# Reshaping a nanobody against a DUF1934 protein

The target was a DUF1934 domain-containing protein from unclassified Bacillota, possibly a single domain of it: MEFVTDGRLYFRNGAAYVVYEESGVSGMPSGKTVLKVKDDTVRMRRAGGEVNAELYFERGKRFSSTYDTPYGSMGVEVLTNLVENGLDTETGSGKISINYDVSLEGLAEGKNQLTIDIL

The starting nanobody was: QVQLQESGGGLVQAGGSLRLSCAASGRPSSIYSMGWFRQAPGKEREFVAAVVFDFNLPYYADSVKGRFTISRDNAKNTVFLQMNSLKPEDTAVYYCAGSRNPLRFRSSEEADYWGKGTQVTVSS

With each chain numbered sequentially, the nanobody's CDR2 loop laid Val52, Phe55, Leu57 and Tyr59 across largely hydrophobic target strands. Its Asp54 formed a salt bridge with target Arg46 and a hydrogen bond with target Tyr67. CDR3 covered the area around target Tyr71, while Tyr32 in CDR1 rested against target Glu50 and Val51.

All structures and effects on binding here were computed rather than measured, reflecting how a structure prediction model judged each interface.

## Trial 1: Y32R

The CDR1 swap Y32R left predicted binding essentially unchanged and was not kept. Arginine gave up tyrosine's contacts with target Glu50 and Val51 and only grazed Pro29. The salt bridge from binder Asp54 also disappeared, apparently at little cost.

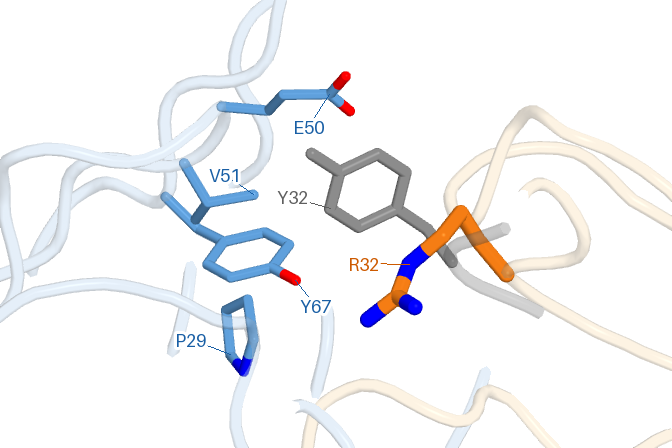
Y32R, with the old side chain in gray, the new one in orange, and target Pro29, Glu50, Val51 and Tyr67 in blue. Throughout, dashed lines are the polar contacts of just the one model drawn; the description keeps to bonds found in a majority of the models.

## Trial 2: Y59T, R100M and R106E

Combining Y59T in CDR2 with R100M and R106E in CDR3 sharply reduced predicted binding. Tyr59 had covered target Leu107 and Ala108, whereas both arginines were peripheral. Threonine may have been too small for that patch, but no reliable pose emerged to support this.

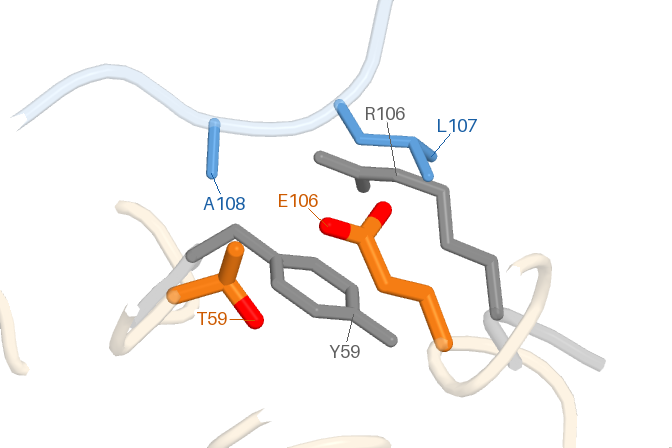
Y59T and R106E near target Leu107 and Ala108.

## Trial 3: P58K

P58K, in CDR2, came out ahead in the prediction and became the working design. Proline had only brushed target Ala108 and Glu109, but lysine formed a backbone-to-backbone hydrogen bond with Glu109. Proline lacks an amide hydrogen and restricts the chain, so replacing it probably helped the loop pair with the target strand.

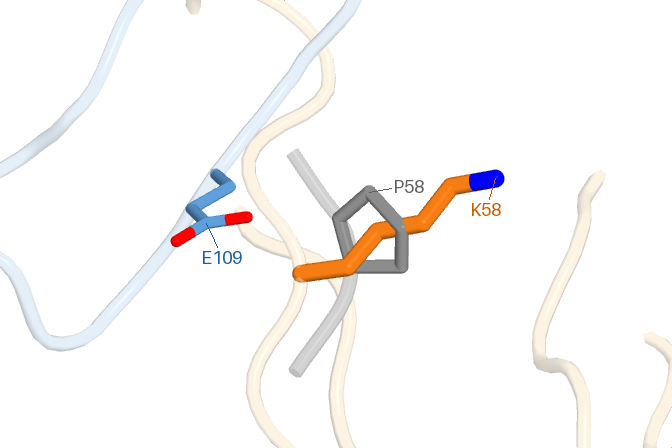
P58K beside target Glu109.

## Trial 4: L57Q and R106L

Predicted affinity fell steeply with L57Q and R106L. Binder Leu57 had nestled among target Val102, Leu104 and Ala108, while Arg106 hardly reached target Leu107. Polar glutamine may have suited that greasy surface poorly, although the variant could not be placed with confidence and neither swap was tested alone.

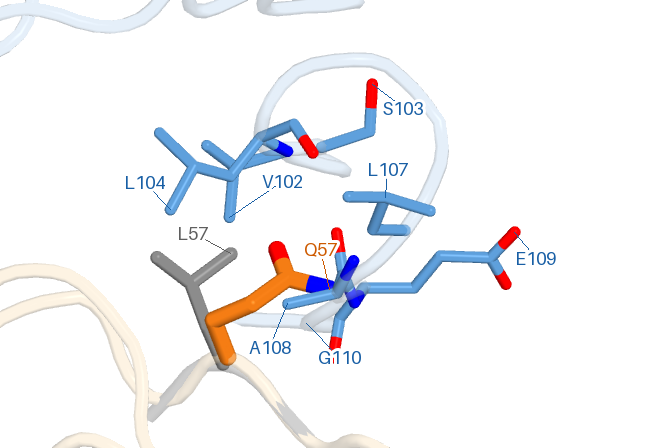
L57Q laid onto the earlier design's pose, with target Val102, Leu104 and Ala108.

## Trial 5: F53Y

F53Y made no appreciable difference to predicted binding, so the working design kept phenylalanine. With the added hydroxyl, this CDR2 ring traded target Met28 and Pro29 for neighboring Gly27, seemingly an even exchange.

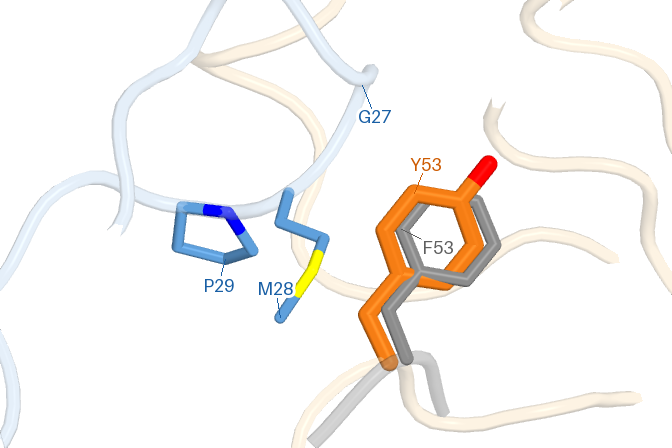
F53Y beside target Gly27, Met28 and Pro29.

## Trial 6: D54Y

The single CDR2 swap D54Y was predicted to destabilize the complex greatly. Tyrosine touched target Met28, Pro29 and Val51 and hydrogen-bonded to Arg46, but lost aspartate's salt bridge and its hydrogen bond to target Tyr67. Since the bridge had vanished harmlessly in trial 1, the extra bulk or the missing Tyr67 bond may have mattered more.

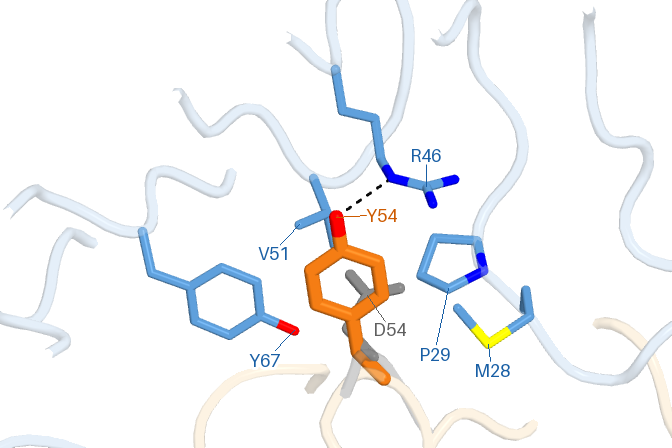
D54Y among target Met28, Pro29, Arg46, Val51 and Tyr67.

## Trial 7: Y32E and R100K

Y32E with R100K came out far behind in the prediction. In the working design, Tyr32 lay against target Pro29 and Val51, and Arg100 skimmed target Tyr71. Glutamate might have been repelled by target Glu50, but without a dependable pose that remained a guess.

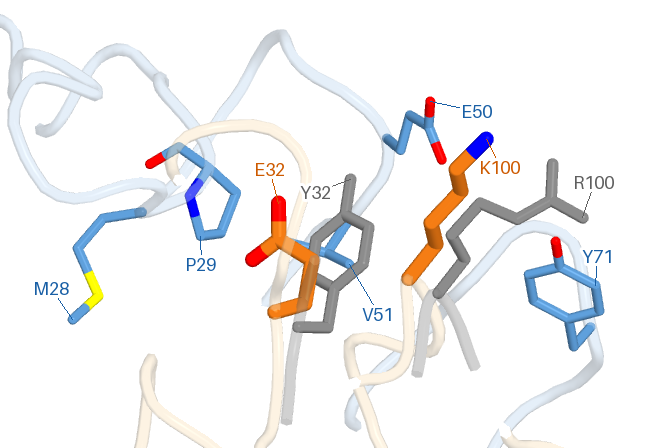
Y32E and R100K laid onto the earlier design's pose, with target Pro29, Glu50, Val51 and Tyr71.

## Trial 8: Y32K and F53V

Pairing Y32K with F53V greatly decreased predicted affinity and left the binding geometry uncertain. Both binder rings had leaned on the target loop around Pro29. Each position had tolerated a different single swap, so losing both aromatics at once may have been too much.

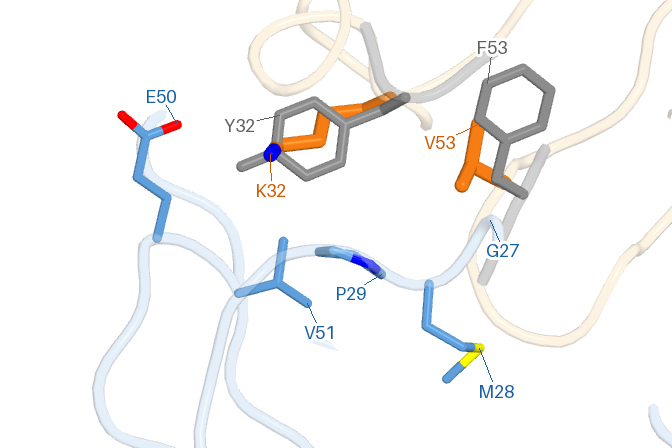
Y32K and F53V near target Met28, Pro29 and Val51.

## Trial 9: Y32W, L57N and R104P

With Y32W, L57N and R104P, predicted binding was much reduced, and no convincing complex emerged. The swaps enlarged the ring beside target Pro29, put a polar group where leucine had met target Val102, and introduced proline at a CDR3 position with no lasting contact. Any of them could have contributed.

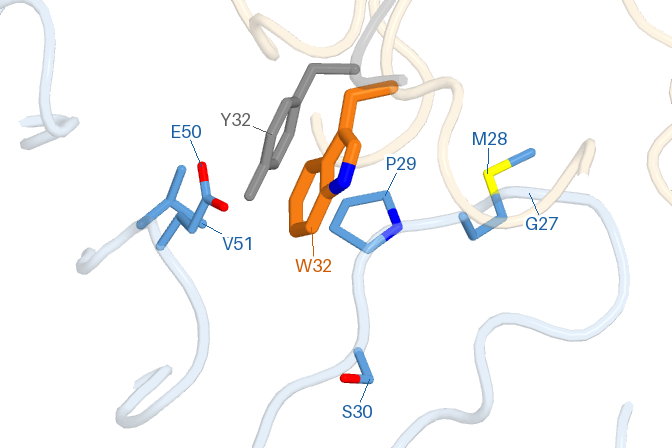
Y32W laid onto the earlier design's pose, with target Pro29, Glu50 and Val51.

## Trial 10: N56Y, L57V and Y59W

The CDR2 swaps N56Y, L57V and Y59W were predicted to destabilize the complex severely. Leu57 and Tyr59 had both pressed against target Ala108, while Asn56 lightly touched target Glu109, Gly110 and Asn112. Larger rings and a branched valine might have disturbed this fit, but there was no trustworthy pose to inspect.

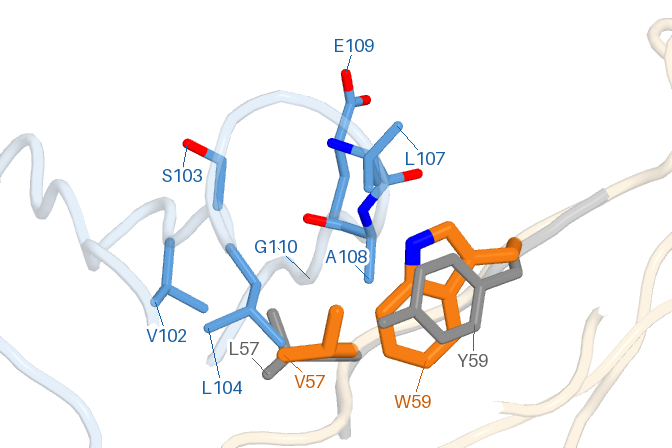
L57V and Y59W laid onto the earlier design's pose, with target Leu104, Leu107 and Ala108.

## Trial 11: P28L, Y32N and F53Y

P28L, Y32N and F53Y together fell far behind in the prediction. Binder Pro28 had met target Gly27, and Tyr32 had met target Pro29 and Val51, but neither replacement held a contact. F53Y alone had been neutral, which pointed toward the CDR1 swaps.

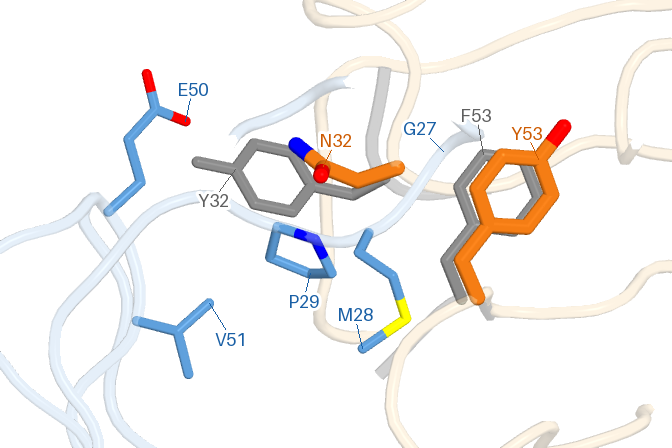
Y32N and F53Y near target Gly27, Pro29 and Val51.

## Trial 12: L57A and K58R

Predicted affinity increased with L57A and K58R, and both entered the working design. Alanine let go of target Val102 and Ser103 but retained Leu104, Ala108 and Glu109, while arginine preserved the backbone bond. The pose shifted, bringing binder Val52 onto target Leu104 and binder Phe55 onto target Val76 and Val102. The smaller residue at 57 may have let its neighbors settle in.

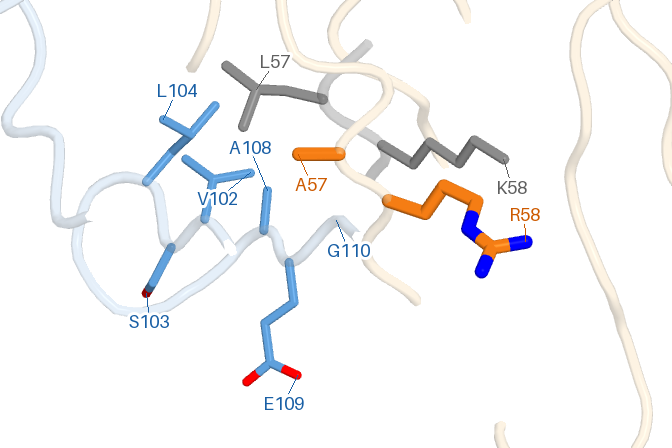
L57A and K58R with target Val102, Leu104, Ala108 and Glu109.

## Trial 13: V52I

V52I improved predicted binding and was carried forward. Both side chains touched target Leu104 from CDR2, and isoleucine's extra carbon plausibly filled that hydrophobic space better. Among other adjustments, binder Tyr32 gained target Gly27 and Met28, while binder Phe55 lost target Val76.

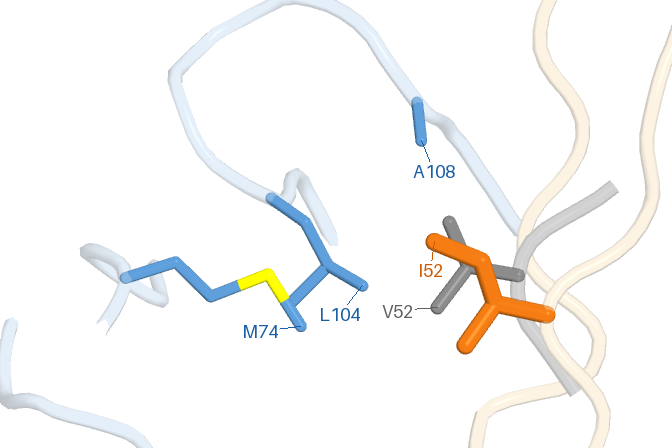
V52I with target Met74, Leu104 and Ala108.

## Trial 14: F55Y and R104G

F55Y with R104G reduced predicted binding, and the pair was dropped. Tyr55 gained a hydrogen bond to target Arg46 but lost phenylalanine's contact with target Leu104. Glycine removed a faint touch on target Met74. Burying a hydroxyl or loosening CDR3 could each have outweighed the new bond.

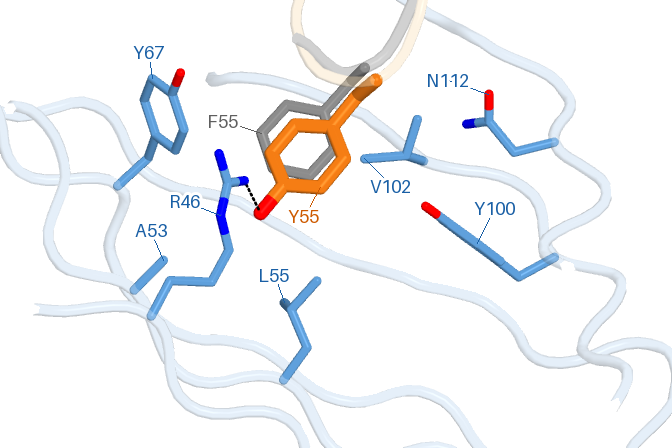
F55Y among target Arg46, Leu55, Tyr67, Val102 and Asn112.

## Trial 15: R58K, R104L and F105L

R58K, R104L and F105L were together predicted to stabilize the complex, and all were kept. Lys58 maintained the backbone bond to target Glu109. In CDR3, Leu104 rested on target Glu105, whereas arginine had only grazed target Met74, and binder position 105 made no stable contact before or after. The new packing may have helped, but no swap was isolated.

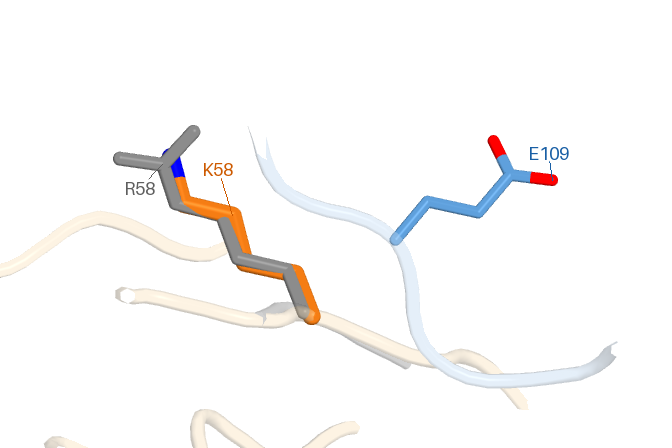
R58K beside target Glu109.

## The resulting design

The best design carried V52I, L57A, P58K, R104L and F105L, and came out far ahead of the start in the prediction, with a confidently modelled interface: QVQLQESGGGLVQAGGSLRLSCAASGRPSSIYSMGWFRQAPGKEREFVAAVIFDFNAKYYADSVKGRFTISRDNAKNTVFLQMNSLKPEDTAVYYCAGSRNPLLLRSSEEADYWGKGTQVTVSS

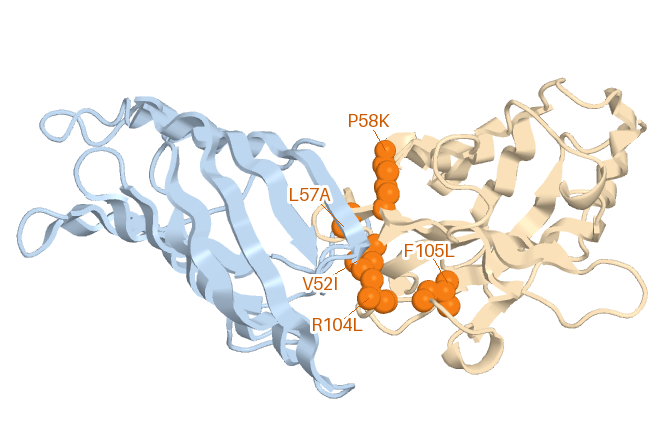
The final complex, with the target in pale blue, the binder in pale orange and the side chains changed from the start as orange spheres.

## What this target wants

The predictions favored an interface centered on the binder's CDR2. That meant hydrophobic Ile52 and Phe55 against target Leu104, compact Asp54 facing target Arg46 and Tyr67, small Ala57, and aromatic Tyr59 over target Leu107. At binder position 58, lysine and arginine both allowed the backbone bond to target Glu109 that proline had lacked. On the flanks, the binder's aromatic Tyr32 and Phe53 met the target loop around Gly27, and its nonpolar Pro102 and Leu103, never varied, covered target Tyr71.

The clearest things to avoid in the binder were proline at 58 and a bulky tyrosine at 54. More tentatively, because these swaps came in groups, the predictions disfavored polar residues at 57, a hydroxyl on the ring at 55, replacing Tyr59, and stripping several contacts from the target's Gly27 to Pro29 loop at once.